The target is the pericentrin/AKAP-450 centrosomal targeting domain-containing protein from Peronosporaceae.

Target sequence: MSTPSNNNRPSVIAQLEQAAMKLTLYSRALRAQLARLREELVDEKQAVLTSEDDVSESSARLQEIEQLMAKLQVEVDALSLLPPSHDDGSLAARRQELGELEEERQEELQLLAHIHAVLRTHQNGESKMRRMIGALTKELHRVRRREEMVVLAALRSRIVKVLAPKI

Starting minibinder, 77 residues: MEELKELLKEFLENPTSESASALSTELIVSYRQARSDGNPEVMEIINELFKAFPSGNPEILREIVKEALEYLEESEE

Predicted complex (target, then binder):
């Protein structure tokens, strides 16, 4: 006397075919996610390039300010050697200009520090996206191999069922 | 400055890494634009934002962002 079986349970072939469909849908989702990440990686690489250009622009401006300050310092030193009776206000004017250039220099250093922080953020984002793409690519290969195995198991089960004697 | 104001508002409403990153990038563009326009007051406000980002204190950053937005809204009326 056997216990009544649960007739809601799918056959082995149906279970394998359901598993194959789930793996196919998951594989499609992985490919879609990879496509989106690859597009985002293109944008992030461009952001890195833009940030590198920003570094170059601010570095060039900083060098220009420093060159102007060096020239102006030579003029200040020369004027400082003159007697006060020759002073027509040029020393004070040049010292004020030097102070203004020092303020500009400090502002450019602050901007450059911020640009470096932005560049690091984009470089880290690029590195993260490359790691995610690599991991999802490996998962996609694993899922596709598993899908193939399940499809072959379903086929084998159909062949065995057709050929096996019924008793 | 409209883009900067929009990103400041978005950061205050939804402070995420995405909104912070967008704001950080716009600060560079806005700073250079303010310098080109000869607007030292806007440059100074953006410099305070530059200092606030590496502080690592989200309450300080939020306060500085709020002050910057209030200034920019008042000065452009």
């Amino acid at each position: 006397m056997s216990t009544p079986s649960n007739n809601n349970r799918p056959s082995v072939i149906a279970q394998l075919e359901q598993a194959a469909m789930k793996l196919t849908l998951y594989s499609r989702a992985l490919r879609a996610q990879l496509a989106r990440l690859r597009e985002e990686l293109v944008d992030e690489k461009q952001a890195v390039l833009t940030s590198e250009d920003d570094v170059s622009e601010s570095s060039a401006r900083l060098q220009e300010i420093e060159q102007l300050m060096a020239k102006l310092q030579v003029e200040v030193d020369a004027l400082s050697l003159l007697p006060p009776s020759h002073d027509d206000g040029s020393l004070a004017a040049r010292r004020q200009e030097l102070g203004e250039l020092e303020e500009e220099r400090q502002e450019e250093l602050q901007l450059l520090a911020h640009i470096h922080a932005v560049l690091r953020t984009h470089q880290n984002g690029e590195s993260k996206m490359r790691r995610m793409i690599g991991a999802l690519t490996k998962e996609l290969h694993r899922v596709r191999r598993r899908e193939e195995m399940v499809v072959l198991a379903a086929l084998r089960s159909r062949i065995v069922k057709v050929l096996a004697p019924k008793i | 400055m409209e883009e900067l104001k929009e990103l400041l508002k978005e950061f205050l409403e939804n402070p995420t890494s995405e909104s912070a990153s967008a704001l950080s990038t716009e600060l560079i563009v806005s700073y250079r634009q303010a310098r080109s326009d000869g607007n030292p007051e806007v440059m100074e406000i953006i410099n305070e934002l530059f200092k606030a980002f590496p502080s690592g204190n989200p309450e300080i950053l939020r306060e500085i962002v709020k002050e910057a937005l209030e200034y920019l809204e008042e000065s452009e009326e």

All structures and binding changes described here are computed predictions, not measurements.

## Positions 28 and 32

How does I28T/R32A affect the binder's recognition of the target?

Predicted recognition suffers badly, so the starting design remains the incumbent, the best design so far. On the binder's second helix, Ile28 rests against the target's Leu111, His114, Ile115 and Val118, while Arg32 forms salt bridges with the target's Asp54 and Glu57 and hydrogen bonds to its Ser58 and Asp54 backbone. The mutant cannot be placed reliably on the target. Threonine's polarity and alanine's lack of charge could both be responsible.

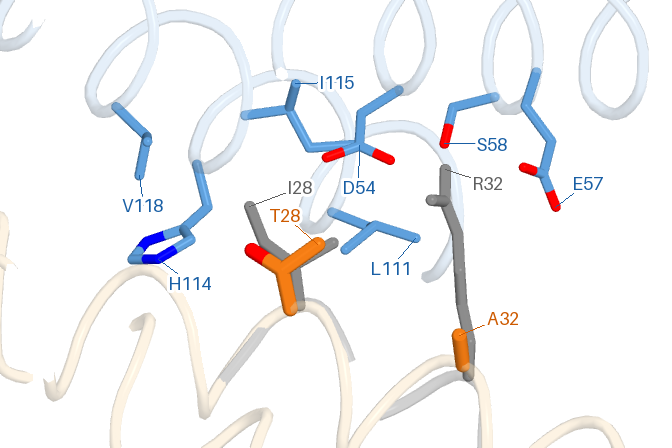
I28T/R32A is laid onto the incumbent's pose, with old side chains gray, new ones orange, and target residues including Asp54, Glu57, Leu111 and Ile115 blue. The close-ups each come from a single predicted structure, whose polar contacts are dashed; the discussion ignores those that don't recur across predictions.

## Positions 25 and 32

Would T25E/R32N be preferred over the incumbent for engaging the target?

No, the incumbent is predicted to bind far better. Binder Thr25, also on the second helix, only grazes the target's Val118 and His122, and glutamate brings a charge to that spot. Asparagine at 32 is short and neutral, so it cannot reproduce arginine's salt bridges. That loss is a plausible cause, although no dependable complex emerges to confirm it.

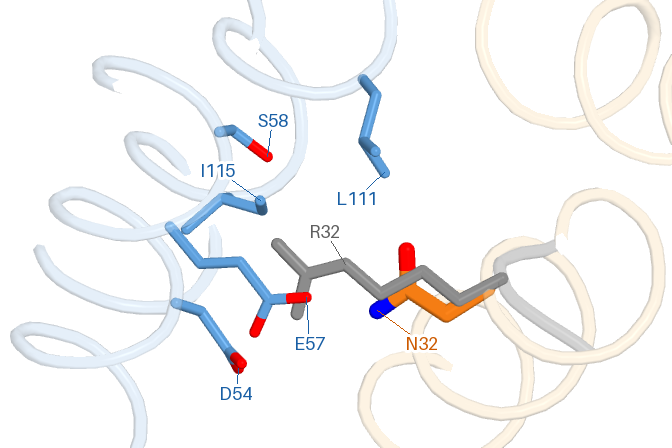
R32N is overlaid on the incumbent's pose near target Asp54, Glu57 and Ser58.

## Positions 24, 32 and 47

Does S24W/R32N/N47R strengthen or weaken the complex?

It greatly weakens the modelled complex, leaving the binder's position uncertain. In the incumbent, Ser24 makes a backbone hydrogen bond with target His114, and Asn47 on the third helix brushes target Glu107 and Gln110. Tryptophan may crowd the histidine, but the binder also loses its charge at 32 again, so neither S24W nor N47R can be judged separately.

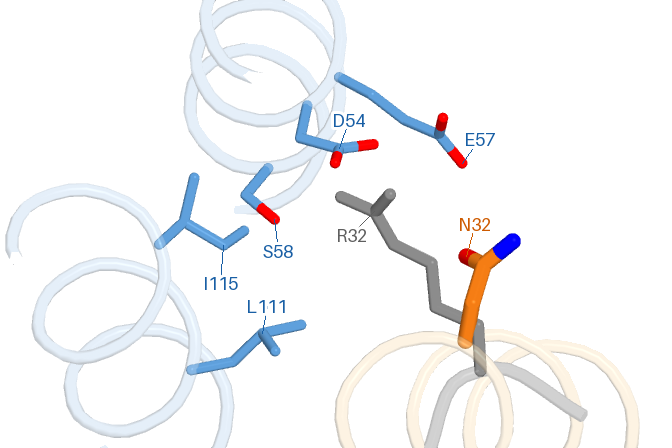
The R32N mutation of this mutant appears on the incumbent's pose beside target Asp54, Glu57 and Ser58.

## Positions 31, 32 and 47

Would swapping the incumbent for Y31H/R32N/N47Y improve our hit?

No, the prediction is a large setback, with no settled binding arrangement. Binder Tyr31 lies against target Leu111, which the smaller, more polar histidine may cover less well. Tyrosine at 47 adds bulk to unknown effect. Every mutant so far removes the positive charge at binder position 32, making that the common suspect.

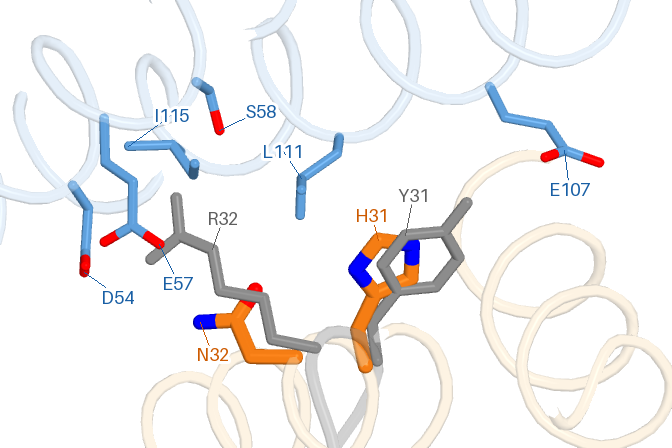
Y31H and R32N are superimposed on the incumbent's pose, with target Asp54, Glu57, Glu107 and Leu111.

## Positions 25, 35 and 47

Should T25I/R35E/N47T be avoided?

Yes, computed binding drops sharply, even with binder Arg32 intact. Arg35 on the binder's second helix forms a salt bridge with target Glu108 and lies against target Arg61 despite their like charges. Glutamate might suit Arg61 but would probably repel Glu108. The mutant has no trustworthy placement, and the mutations at the lightly engaged positions 25 and 47 may also contribute.

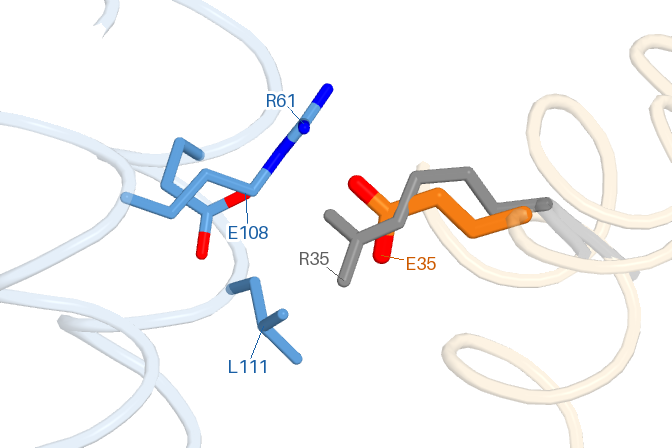
R35E is laid onto the incumbent's pose among target Arg61, Glu108 and Leu111.

## Positions 28 and 32 again

Does I28V/R32K hurt binding?

No, it is predicted to help, and this mutant becomes the incumbent. Binder Lys32 keeps the salt bridges to target Asp54 and Glu57 without arginine's hydrogen bonds. The smaller Val28 retains only target Ile115 among isoleucine's partners. Elsewhere, binder Ser24 gains a further hydrogen bond to target His114, Thr25 gains one to target His122, and Asn47 gains a backbone hydrogen bond with target Gln110. Trimming both side chains while preserving their chemistry may let neighbouring residues settle better, though neither mutation can take the credit alone.

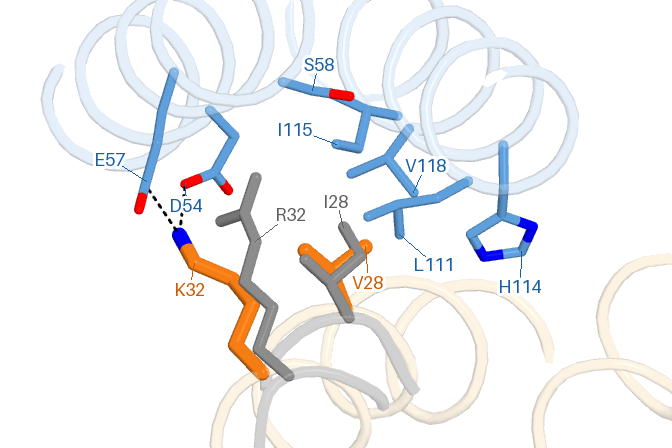
I28V/R32K is shown with target residues including Asp54, Glu57, His114 and Ile115.

## Positions 32, 50 and 51

What does K32H/F50M/K51E do to recognition of the target?

Modelled recognition suffers severely, and no clear docking arrangement survives. Histidine is mostly uncharged, so it is probably a poor substitute for binder Lys32 beside the target's acidic pair. On the binder's third helix, Phe50 nestles against target Gln110, Leu111 and His114, and Lys51 also leans on that glutamine. Removing the aromatic ring and reversing the neighbouring charge could add to the damage.

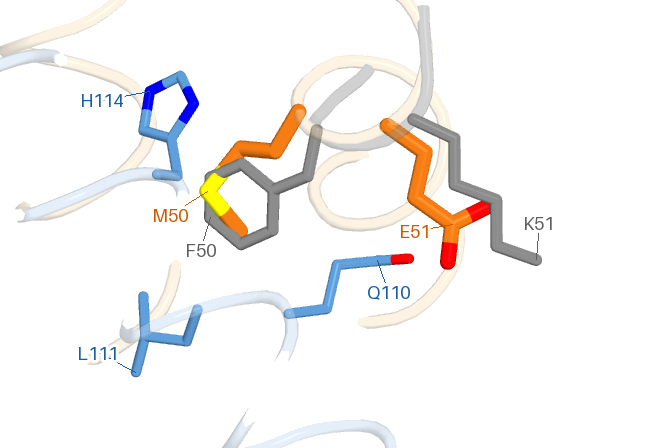
F50M and K51E are overlaid on the incumbent's pose beside target Gln110, Leu111 and His114.

## Positions 25, 28 and 53

Is T25D/V28I/F53H a better choice than the incumbent for engaging the target?

No, the incumbent is expected to bind much better. Its Thr25 hydrogen bonds to target His122, its Val28 touches target Ile115, and its Phe53, on the third helix, rests on target His114. The mutant keeps Lys32 yet finds no convincing fit, suggesting that this charge is not enough. Added charge at 25, extra bulk at 28 and a more polar ring at 53 are all possible causes.

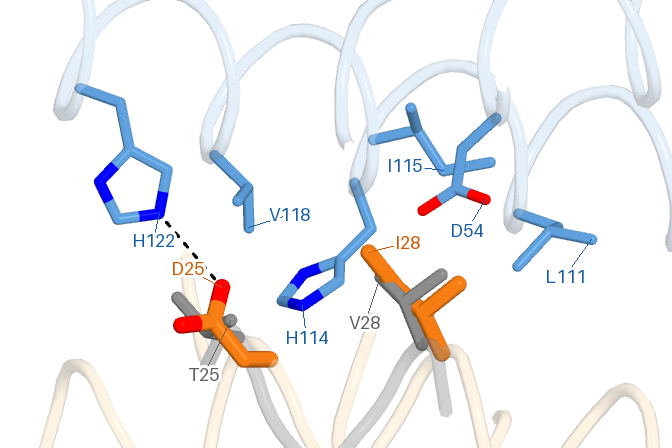
T25D and V28I are shown with target residues including Ile115, Val118 and His122.

## Positions 24, 27 and 50

Is the complex stronger or weaker with S24I/L27Q/F50M?

It is predicted to be far weaker. Binder Ile24 keeps the backbone hydrogen bond with target His114 and packs against that residue and Val118, but loses serine's additional hydrogen bond. Binder Gln27 hydrogen bonds to the same histidine, which Leu27 hardly reaches. Met50 keeps phenylalanine's contacts with target Leu111 and His114 but loses Gln110, and binder Phe53 loses its hold on His114. The new contacts apparently fail to make up for the serine bond and the aromatic packing.

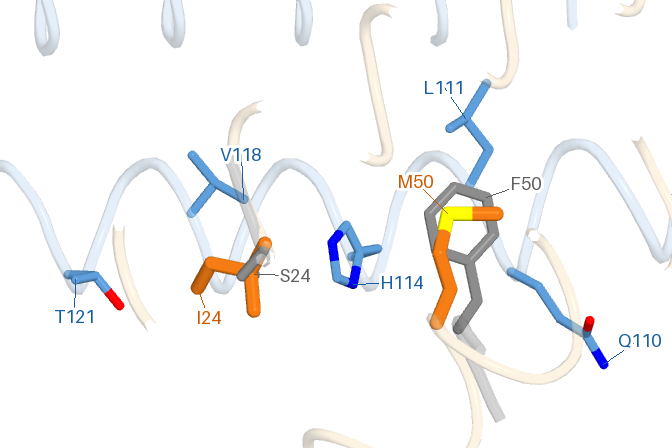
S24I and F50M appear with target Gln110, Leu111, His114, Val118 and Thr121.

## Positions 28 and 51

Would replacing the incumbent with V28I/K51Q give a better hit?

No, it is a predicted setback. Binder Ile28 reaches target His114 and Val118 as well as Ile115, and Gln51 rests on target Gln110 as lysine does. However, binder Ser24 loses its additional hydrogen bond to His114, and binder Asn47 loses its hydrogen bonding with Gln110. The larger side chain at 28 may prop the helices apart, gaining local packing at its neighbours' expense.

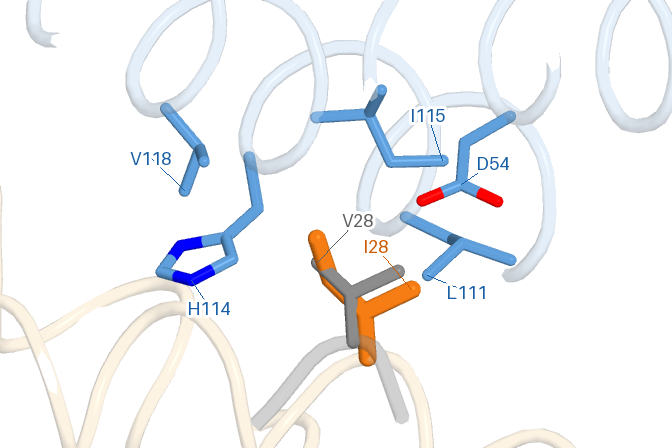
V28I is shown among target Asp54, Leu111, His114, Ile115 and Val118.

## Positions 36, 45 and 47

Is S36D/I45A/N47R a combination to avoid?

No, it boosts predicted binding, and all three mutations pass into the new incumbent. Binder Arg47 exchanges asparagine's hydrogen bonds with target Gln110 for packing and a salt bridge with target Glu107. Binder Leu27 now sits against target His114, while binder Lys51 eases away from Gln110. Positions 36 and 45, on the binder's second and third helices, make no lasting target contact before or after. The new charge pair is the likeliest explanation, but indirect effects of S36D and I45A remain possible.

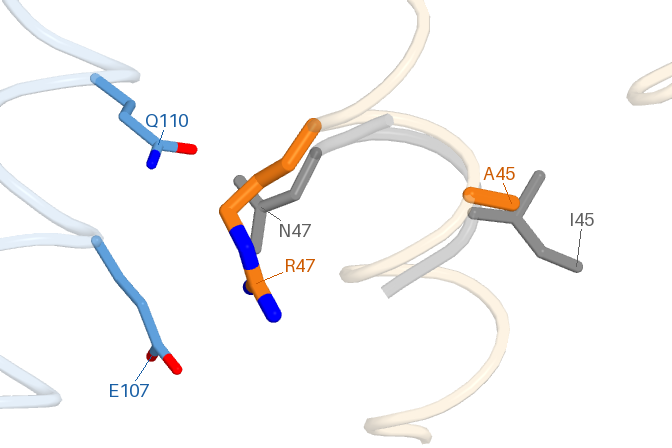
N47R and I45A are shown with target Glu107 and Gln110.

## Positions 9 and 51

Does K9R/K51Q harm the binder's hold on the target?

No, computed binding is essentially unchanged, and the incumbent stays. Position 9, on the binder's first helix, has no persistent target contact as lysine or arginine, and either residue at 51 only skims target Gln110. This tolerance hints that V28I causes the setback in V28I/K51Q, although the surrounding design now differs.

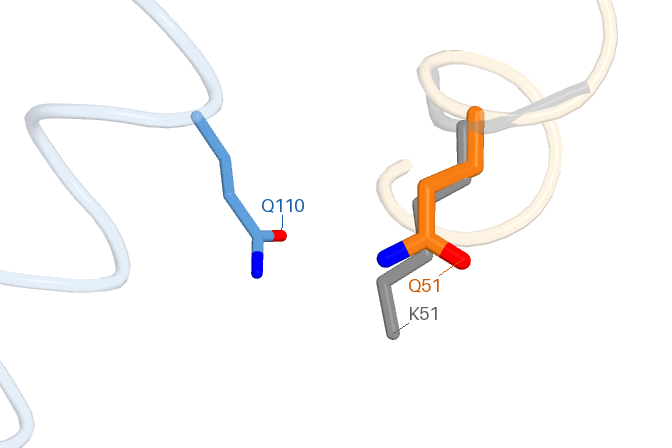
K51Q appears beside target Gln110.

## Positions 40, 74 and 76

How well does the binder recognise the target with P40K/E74R/E76S?

Predicted recognition looks about the same, so these mutations are not carried forward. Position 40 on the binder's third helix and positions 74 and 76 on its fourth make no stable target contact in either design. Making the binder more positive seems to achieve little when the new charges have no partners.

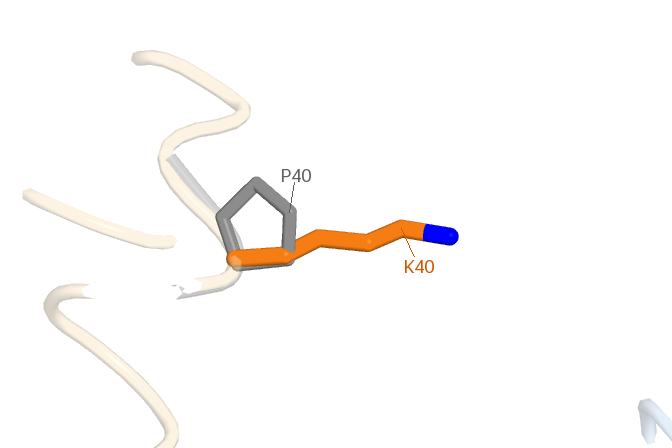
P40K is shown with no target residue close enough to draw.

## Positions 27, 28 and 32

Would L27I/V28I/K32F be chosen over the incumbent?

No, the incumbent binds far better in the prediction. Its Leu27 and Val28 pack against target His114 and Ile115 respectively, and its Lys32 pairs with target Asp54 and Glu57. Phenylalanine cannot form those salt bridges, and the isoleucines reshape the adjacent packing surface. Either could explain why the mutant lacks a well-defined place on the target.

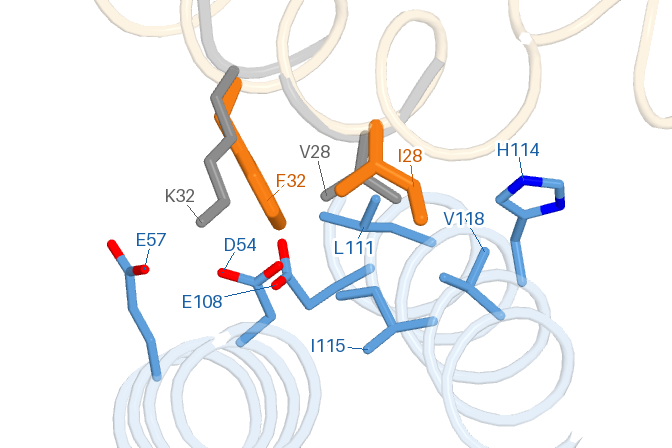
V28I and K32F are superimposed on the incumbent's pose, with target residues including Asp54, Glu57, His114 and Ile115.

## Positions 31, 50 and 53

Does Y31M/F50W/F53N tighten or loosen the complex?

It loosens the modelled complex greatly, and the binder's orientation becomes unclear. Binder Tyr31, Phe50 and Phe53 together cover target Gln110, Leu111 and His114. Methionine and asparagine remove rings from that surface, while tryptophan may be too large for its slot. The existing aromatic side chains seem to fit well, although their separate contributions are unresolved.

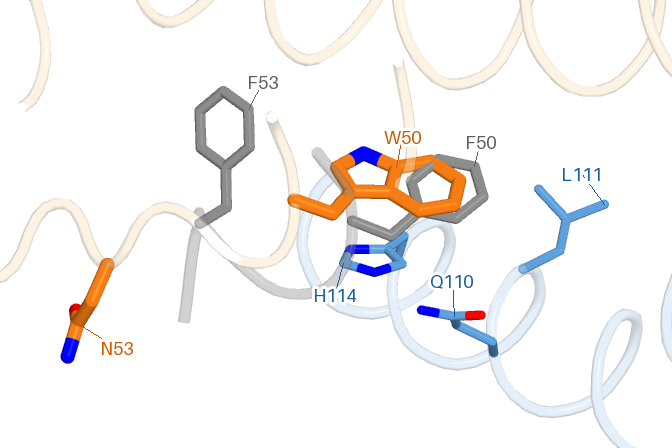
F50W and F53N are shown with target Gln110, Leu111 and His114.

## What does this target want from a binder?

The best design carries I28V/R32K/S36D/I45A/N47R and is predicted to bind far better than the start, with a confidently modelled interface.

Final sequence: MEELKELLKEFLENPTSESASALSTELVVSYKQARDDGNPEVMEAIRELFKAFPSGNPEILREIVKEALEYLEESEE

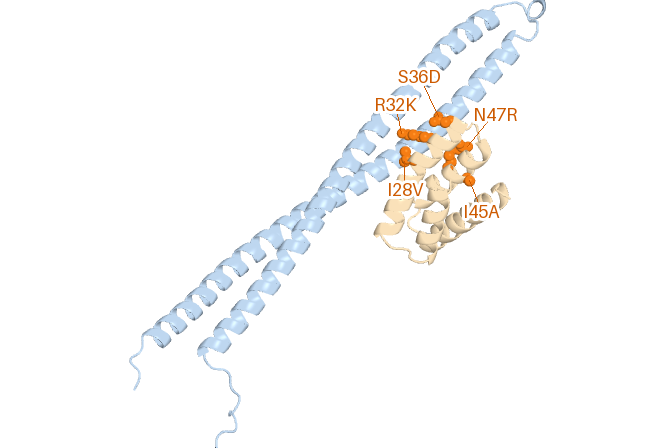
The whole final complex shows the target in pale blue and the binder in pale orange, with side chains that differ from the start as orange spheres.

The predictions favor long, positive side chains facing the target's acidic residues: binder Lys32 at target Asp54 and Glu57, Arg35 at Glu108, and Arg47 at Glu107. They also favor closely fitted packing, with a compact binder Val28 on target Ile115, and binder Leu27, Tyr31, Phe50 and Phe53 around target Leu111 and His114. Small hydroxyl-bearing residues, binder Ser24 and Thr25, supply hydrogen bonds to target His114 and His122.

The predictions argue against removing the charge at binder position 32, reversing it at 35, enlarging Ser24 or Val28, or replacing the aromatic side chains. The mutations tried at 9, 40, 51, 74 and 76 make little predicted difference to the final design. Because every mutant combines mutations, these preferences for individual positions remain inferences.